Q: This site on a DUF3501 family protein from Ignavibacteria bacterium mixes greasy side chains with charges of both signs. How can a minibinder cover the former while finding partners for the latter?

The target is: MKKISFSELKNIYDYEKVRIEFRNQIIKIKKNRRIQIGNNITLVFENRETVIFQVQEMMRLEKLVDRKLIQQEIDIYNQLIPEKNQLCATMLIEIQERQYIKPILDSLSGLNDKCVFLEFDNEKVEPIFDQGQLTDGRVSAVQYLTFSLSKNQKEKFIRLGSDPKILIDHKNYTAESPFTEEMKKVLIEDLLSEE

The starting binder is: MSDYELTIEFEVDDEDRELTVTASVTFDDEEKTLVLEARFDLERLSEPEIRKKFFDILDQYLDDEDLDRVMNEVNERVNAFLDEYNS

Predicted complex (target, then binder):
């Protein structure tokens, strides 16, 4: 997908005029981009619109008007834009009670290494986690994943009946979740949009 | 509009070169607490990247008004921490 440029963004004054409608559109877009795997882990697959929304919201919250400061936000968020043959997702580890934060996150140590997969048509794609784990293989509640498909894997993903799913196979967390047909459709559109 | 409680703890580990931010948001009229733990590289520590992680999780669960209130307090607390850390 094409990286976001400054010219695509509304200034904070113009953004306020369309913000509520835009946010409602993003909620609808995310409905077919969100997948829960087991009880605690959700992936939200990013596209240009979801990333533009995040930049516009940060500009609004920080009242950014300086082009240099706005460009810094753009540069940070452009890391979420899928490049050729990629899918990018935000991983959320959902914890409902404070007492469970440490036990749950500690139990998921090593999640970034040979535990998370996108599977379809006998292919198995392991994502790269952003920054890797900083120490001990421990994970944060929010992290960013990049799935890179070969040309052959992209062709297999697009096929009718490829039946994509997310698999998590960790010693303390084993779950899988198939894509809905609508989720597969929107992610096929993402993979084809780079062309 | 209900009252909420935000708890944020910043833990600096100079040996591992990491910042751990642990936070919870509890609304008085809700049965659940929203929780976050995120880790950051001390050598690339920036206010925008810390705020991004808070926004990414809170936006999934909070309505627009609650999100603005909580994010404004988060920004204040992050700025105060960074001012002290960089002084």
């Amino acid at each position: 997908m094409k990286k976001i440029s400054f010219s695509e963004l509304k200034n904070i004054y113009d953004y306020e005029k369309v913000r509520i409608e835009f946010r409602n559109q993003i909620i609808k877009i995310k409905k077919n981009r969100r997948i829960q795997i087991g009880n605690n882990i959700t992936l939200v697959f990013e596209n240009r619109e979801t990333v533009i929304f995040q930049v516009q919201e940060m500009m609004r919250l920080e009242k950014l008007v300086d082009r240099k400061l706005i460009q810094q936000e753009i540069d940070i968020y452009n890391q979420l834009i899928p490049e050729k043959n990629q899918l990018c997702a935000t991983m959320l580890i959902e914890i409902q009670e404070r007492q469970y934060i440490k036990p749950i996150l500690d139990s998921l140590s090593g999640l970034n290494d040979k535990c998370v997969f996108l599977e379809f048509d006998n292919e198995k794609v392991e994502p790269i986690f952003d920054q890797g784990q900083l120490t001990d293989g421990r994970v944060s509640a929010v992290q960013y994943l990049t799935f890179s498909l070969s040309k052959n894997q992209k062709e297999k993903f697009i096929r009718l009946g490829s039946d994509p799913k997310i698999l998590i196979d960790h010693k303390n967390y084993t779950a899988e979740s198939p894509f809905t047909e609508e989720m597969k459709k929107v992610l096929i559109e993402d993979l084809l949009s780079e062309e | 509009m209900s009252d909420y409680e935000l708890t944020i703890e910043f833990e600096v580990d100079d040996e591992d070169r990491e910042l751990t931010v642990t936070a919870s948001v509890t609304f008085d009229d809700e049965e659940k607490t929203l929780v976050l733990e995120a880790r950051f590289d001390l050598e690339r520590l920036s206010e925008p990247e810390i705020r991004k992680k808070f926004f990414d999780i809170l936006d999934q669960y909070l309505d627009d008004e609650d999100l603005d209130r909580v994010m404004n307090e988060v920004n204040e607390r992050v700025n105060a921490f960074l001012d002290e850390y960089n002084s």

A: The binder lays its first helix across the target's helices and strands, while its third strand pairs with a target loop. Every structure and binding effect here is computed, not measured. Each variant is built on the running best and compared with it.

Q: What does P48A+N75E do? Pro48, in the binder's first helix, rests on the target's Ile76, and Asn75, in its second, hydrogen-bonds to the target's Glu62.

A: Predicted binding is reduced, so the starting design stays. Ala48 only grazes the target, and Glu75 loses the hydrogen bond. Less nonpolar contact or an added acid near the target's Glu62 could be responsible, but the pair cannot be separated.

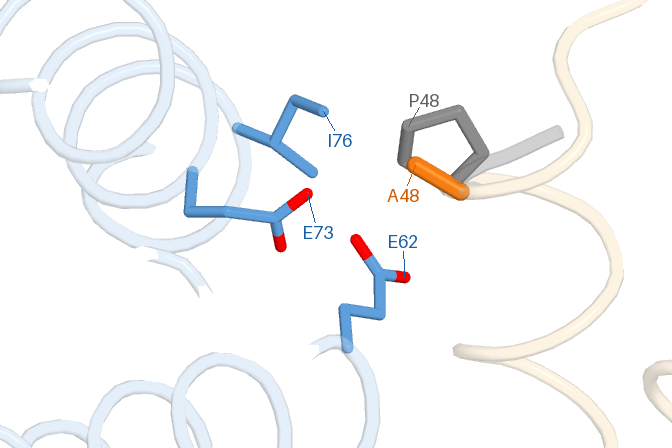
P48A beside the target's Glu62, Glu73 and Ile76, with the old side chain gray, the new one orange and target residues blue. Here and below, any dashes link polar atoms that lie close in one sampled model; the text goes by what most predictions agree on, which may be fewer bonds.

Q: And E18W+D64E? Glu18, on the binder's second strand, contacts the target's Leu134 and hydrogen-bonds to Thr135. Asp64, in its second helix, forms salt bridges with the target's Arg19 and Arg23, near Glu57.

A: Predicted affinity holds about level, and neither is kept. Trp18 finds no lasting partner, while Glu64 lies against the target's Ile20 and Arg23 without the salt bridges. The lost bonds may matter little, or the changes may offset each other.

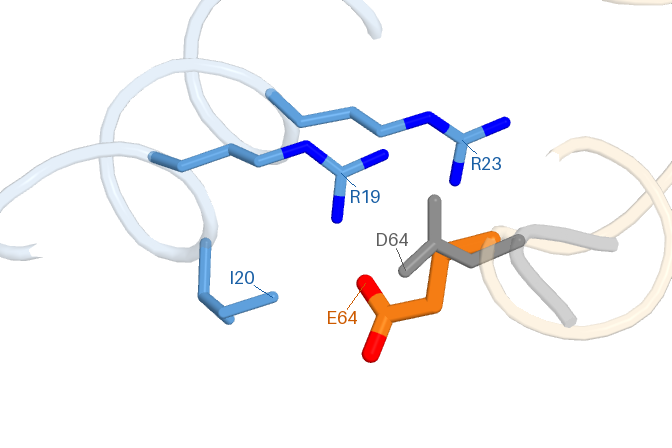
D64E with the target's Arg19, Ile20 and Arg23.

Q: What about R51K? Arg51, in the binder's first helix, pairs with the target's Glu62 and Glu73.

A: The modelled interaction gets stronger, making this the running best. Lys51 retains only the Glu62 pairing, and the binder's Lys53 gains contact with the target's Tyr144. Perhaps the slimmer side chain lets the helix settle better, though the contacts do not establish that.

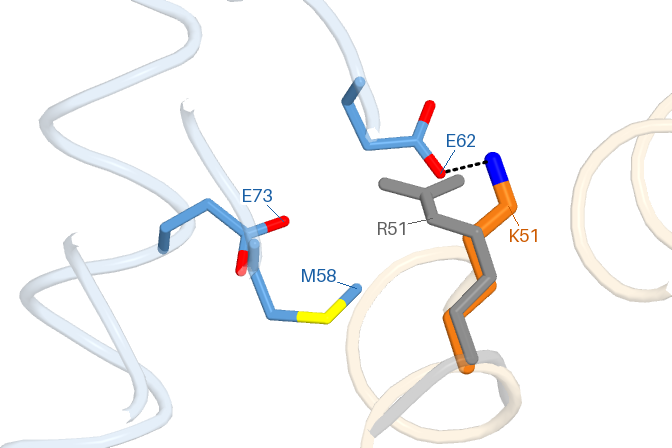
R51K with the target's Met58, Glu62 and Glu73.

Q: How does D63M fare? Asp63, in the loop between the binder's helices, just brushes the target's Arg23.

A: Predicted affinity falls sharply, and Asp63 stays. Met63 touches the target's Ile27 and makes a backbone hydrogen bond to Arg23, but the binder's Asp64 loses its salt bridge to the target's Arg19, and third-strand contacts slip. Aspartate often stabilizes the start of a helix, so its role may be structural.

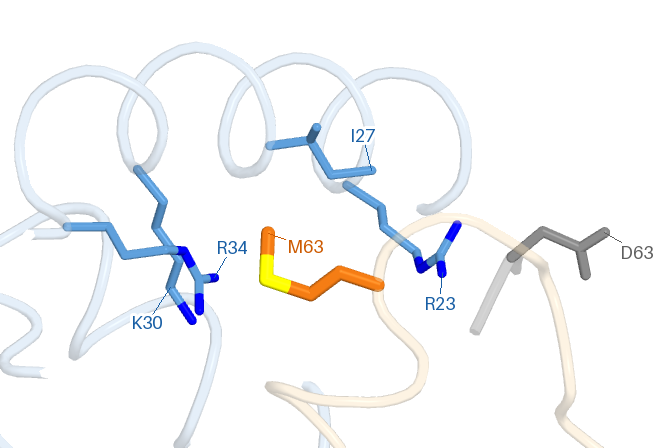
D63M, with the old binder laid onto the new pose, near the target's Arg23, Ile27, Lys30 and Arg34.

Q: What happens with E18I? In the running best, the binder's Glu18 only skims the target's Arg138.

A: Predicted binding is essentially unchanged, so it is set aside. Ile18 hardly reaches the target's Leu134, probably burying too little surface to matter.

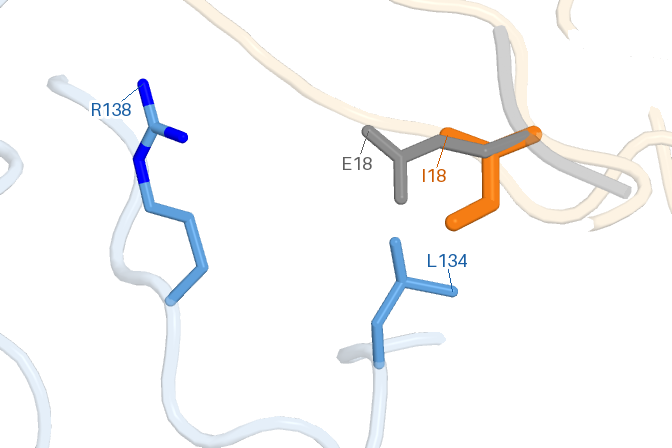
E18I with the target's Leu134 and Arg138.

Q: And T22I, on the same binder strand? Thr22 makes glancing contact with the target's Arg98 and Ile101.

A: The complex is predicted to be about as stable, and Thr22 remains. Ile22 leans on the target's Arg98, apparently adding little.

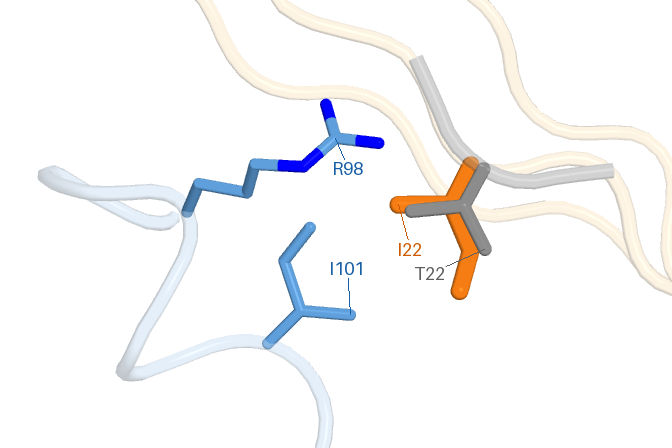
T22I with the target's Arg98 and Ile101.

Q: What of D59K+D63E? Asp59, in the binder's first helix, forms a salt bridge with the target's Lys30, while Asp63 lightly touches the target's Arg23.

A: This variant is far less likely to bind, by the model, and is dropped. Lys59 meets the target's Gln54 but puts a positive charge beside Lys30, and Glu63 has no stable contact. Repulsion is a plausible cause, although losing Asp63 could also contribute.

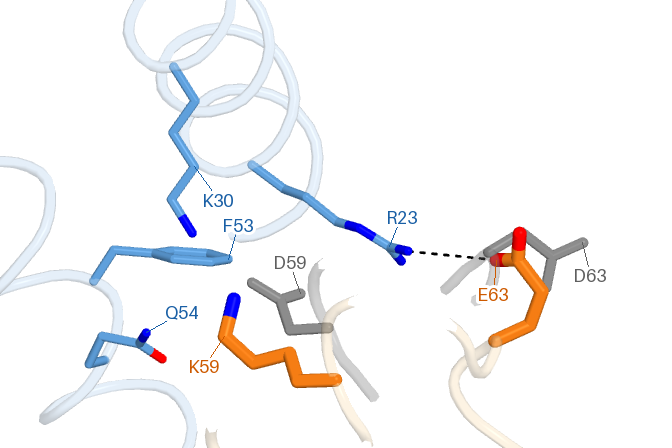
D59K+D63E with the target's Arg23, Lys30, Phe53 and Gln54.

Q: How about P48I+I57Y, both in the binder's first helix? Pro48 sits against the target's Ile76, and Ile57 against its Leu92 and Val142.

A: Predicted binding is improved, and both join Lys51 in the running best. Ile48 spreads across the target's Gln72, Glu73 and Ile76. Tyr57 stays on the target's Val142 and hydrogen-bonds to the backbone of Ile95. Larger side chains may fill the interface better, but neither can be credited alone.

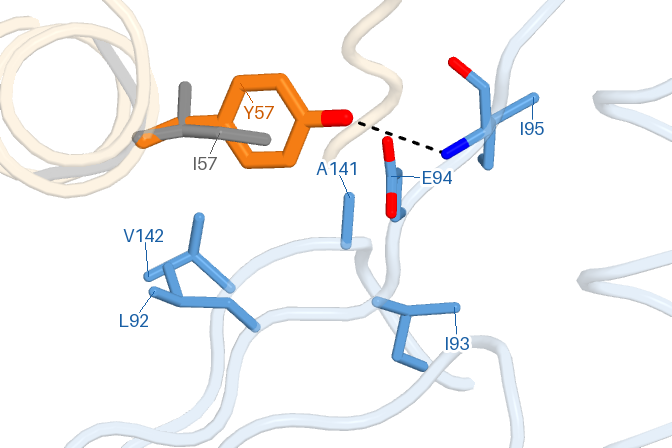
I57Y with the target's Leu92, Ile93, Glu94, Ile95, Ala141 and Val142.

Q: What does E49N do? Glu49, in the same binder helix, lies against the target's Ile76.

A: Predicted affinity scarcely moves, and Glu49 stays. Asn49 largely withdraws from the target's Ile76, while other contacts come and go, suggesting that this one is dispensable.

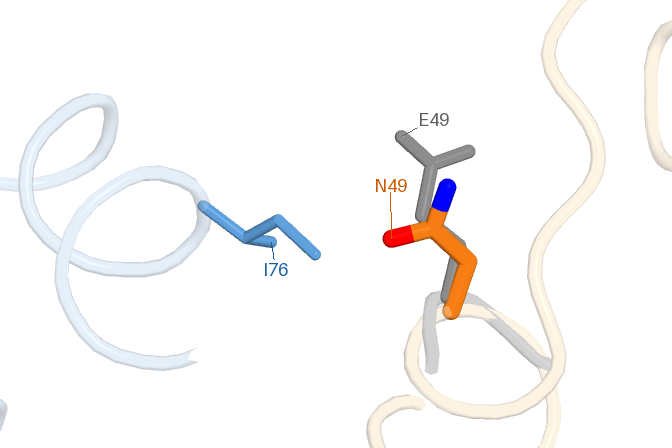
E49N with the target's Ile76.

Q: And K53R? The binder's Lys53, further along that helix, hydrogen-bonds to the backbone of the target's Val142 and rests against Val142 and Tyr144.

A: The modelled interaction is about as strong, so lysine is retained. Arg53 preserves those contacts and adds a salt bridge to the target's Asp130. Such pairs can yield little because both charges must shed water.

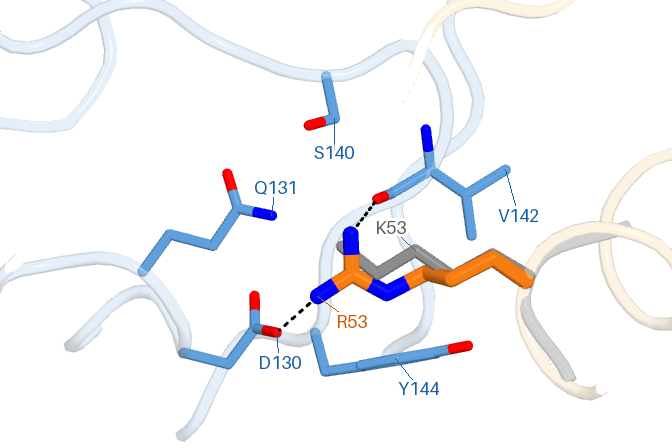
K53R with the target's Asp130, Gln131, Ser140, Val142 and Tyr144.

Q: What about A38K? Ala38, on the binder's third strand, is in faint contact with the target's Ser140.

A: It is predicted to destabilize the complex greatly and is discarded. Lys38 presses on the target's Ser140, and the binder's Arg39 loses its backbone hydrogen bond to that residue. A long side chain with an unpaired charge may disturb the strand's fit.

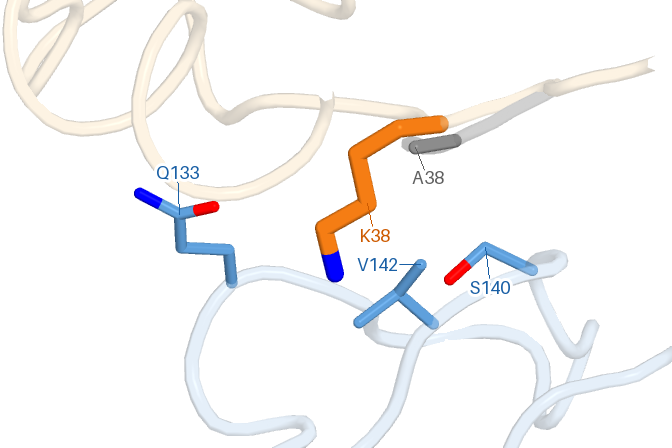
A38K with the target's Gln133, Ser140 and Val142.

Q: How does E18Q fare? The binder's Glu18 now hydrogen-bonds to the target's Thr135 and pairs with Arg138.

A: Predicted binding is about the same, and the replacement is not kept. Gln18 holds no persistent contact. Together with the isoleucine result, this suggests that the position contributes little.

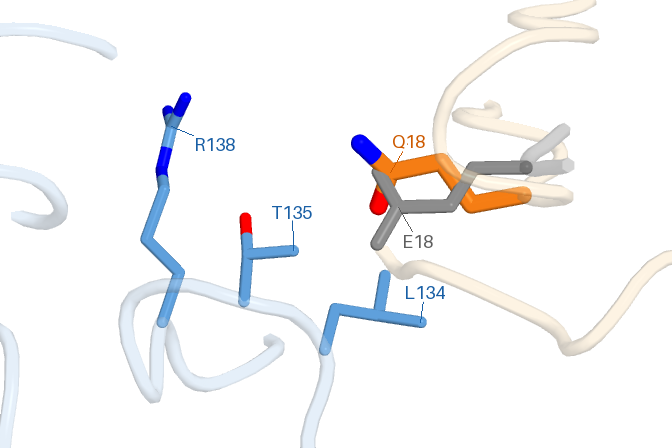
E18Q with the target's Leu134, Thr135 and Arg138.

Q: And S24Q? Ser24, on the binder's second strand, hydrogen-bonds to the target's Arg98.

A: By the model, it is about as likely to bind, so Ser24 stays. Gln24 lies along the target's Arg98 without the hydrogen bond, perhaps trading one modest contact for another.

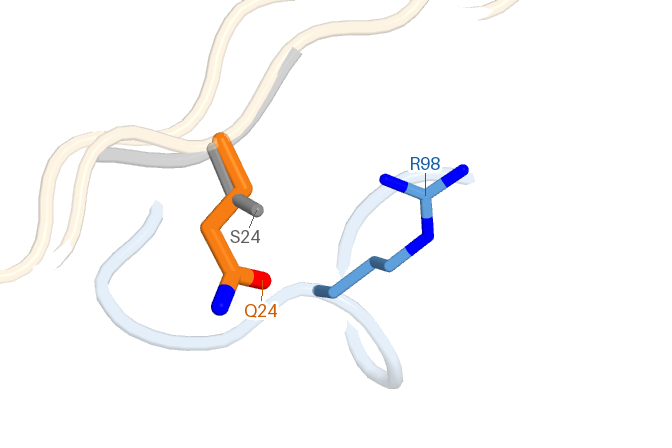
S24Q with the target's Arg98.

Q: What does A38L do, replacing the binder alanine that grazes the target's Ser140?

A: Predicted affinity rises, and Leu38 enters the running best. It reaches the target's Val142, while the binder's Arg39 gains contact with the target's Leu105. Given the lysine result, this position seems to have room for more bulk, provided it is nonpolar and suitably shaped.

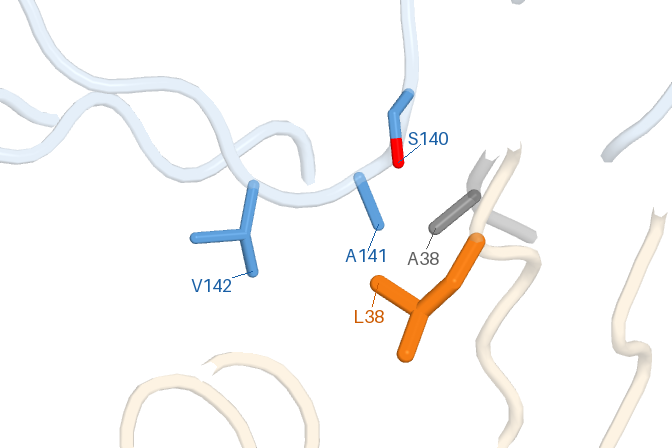
A38L with the target's Ser140, Ala141 and Val142.

Q: What about D16S? Asp16, in a binder loop, only brushes the target's Thr135.

A: There is no clear change in predicted binding, and Asp16 remains. Ser16 makes a backbone hydrogen bond to the target's Thr135, which probably just replaces one to water.

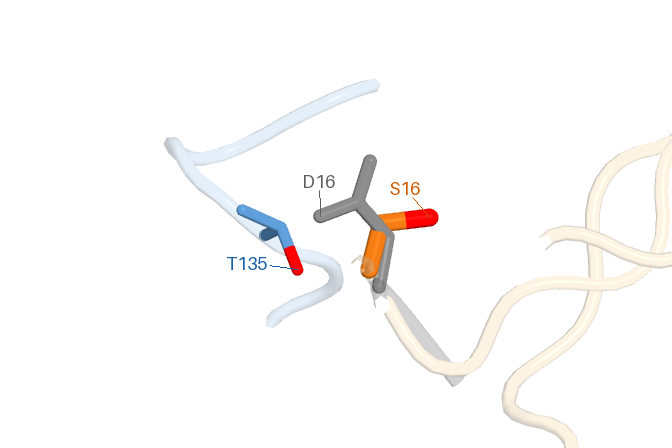
D16S with the target's Thr135.

Q: And E9D? Glu9, on the binder's first strand, forms a salt bridge with the target's Arg98.

A: Predicted affinity stays roughly where it is, so Glu9 is kept. Asp9 makes the same bridge, presumably because the flexible arginine accommodates either length.

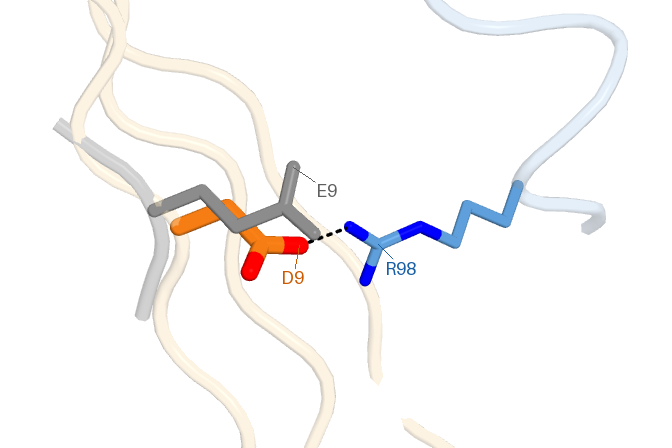
E9D with the target's Arg98.

Q: How does E37D fare? Glu37, on the binder's third strand, touches the target's Ile101 and Leu105 and pairs backbone to backbone with Ala141.

A: The modelled interaction is much the same, and the running best stands. Asp37 keeps these contacts, which fits a backbone pairing that depends little on side-chain length.

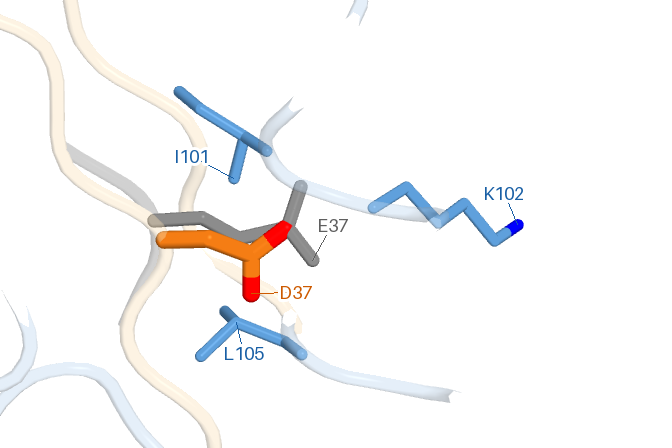
E37D with the target's Ile101, Lys102 and Leu105.

Q: Which design comes out best overall?

A: The one carrying A38L+P48I+R51K+I57Y. Its predicted binding is greatly improved over the start, and its interface is modelled with confidence.

Its sequence is: MSDYELTIEFEVDDEDRELTVTASVTFDDEEKTLVLELRFDLERLSEIEIKKKFFDYLDQYLDDEDLDRVMNEVNERVNAFLDEYNS

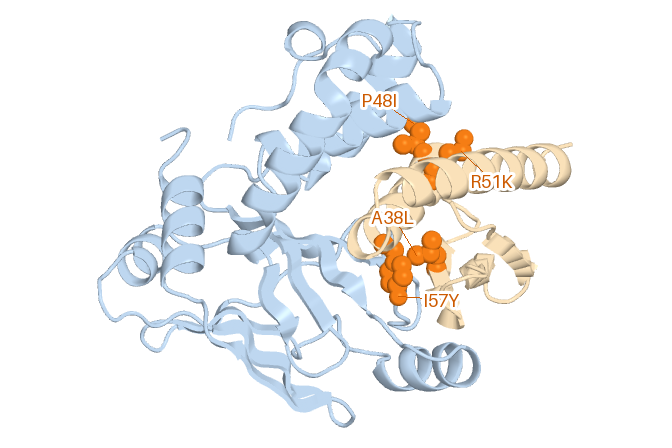
The final complex, with the target pale blue, the binder pale orange and side chains that differ from the start as orange spheres.

Q: So what does this target want from a binder?

A: The predictions favor nonpolar cover for the target's Val142 and Ile76, supplied by the binder's Leu38, Tyr57 and Ile48, although the last two are supported only as a pair. At binder position 51, they prefer lysine to arginine opposite the target's Glu62.

In the model, the binder's Phe55 covers the target's Phe53 and Met58, Lys52 and Asp56 hydrogen-bond to the target's Tyr144, and the backbones of binder residues 37 and 39 grip the target's loop. These persist from the start, though their individual worth is untested. The binder's Asp59, Asp64 and Asp68 answer the target's basic Arg19, Arg23, Lys30 and Arg60.

The predictions argue against lysine at binder position 38 and methionine at 63, and against the pairs D59K+D63E and P48A+N75E. They are largely indifferent to the replacements tried at binder positions 9, 16, 18, 22, 24, 37, 49 and 53, where an extra hydrogen bond or salt bridge is no guarantee of a gain.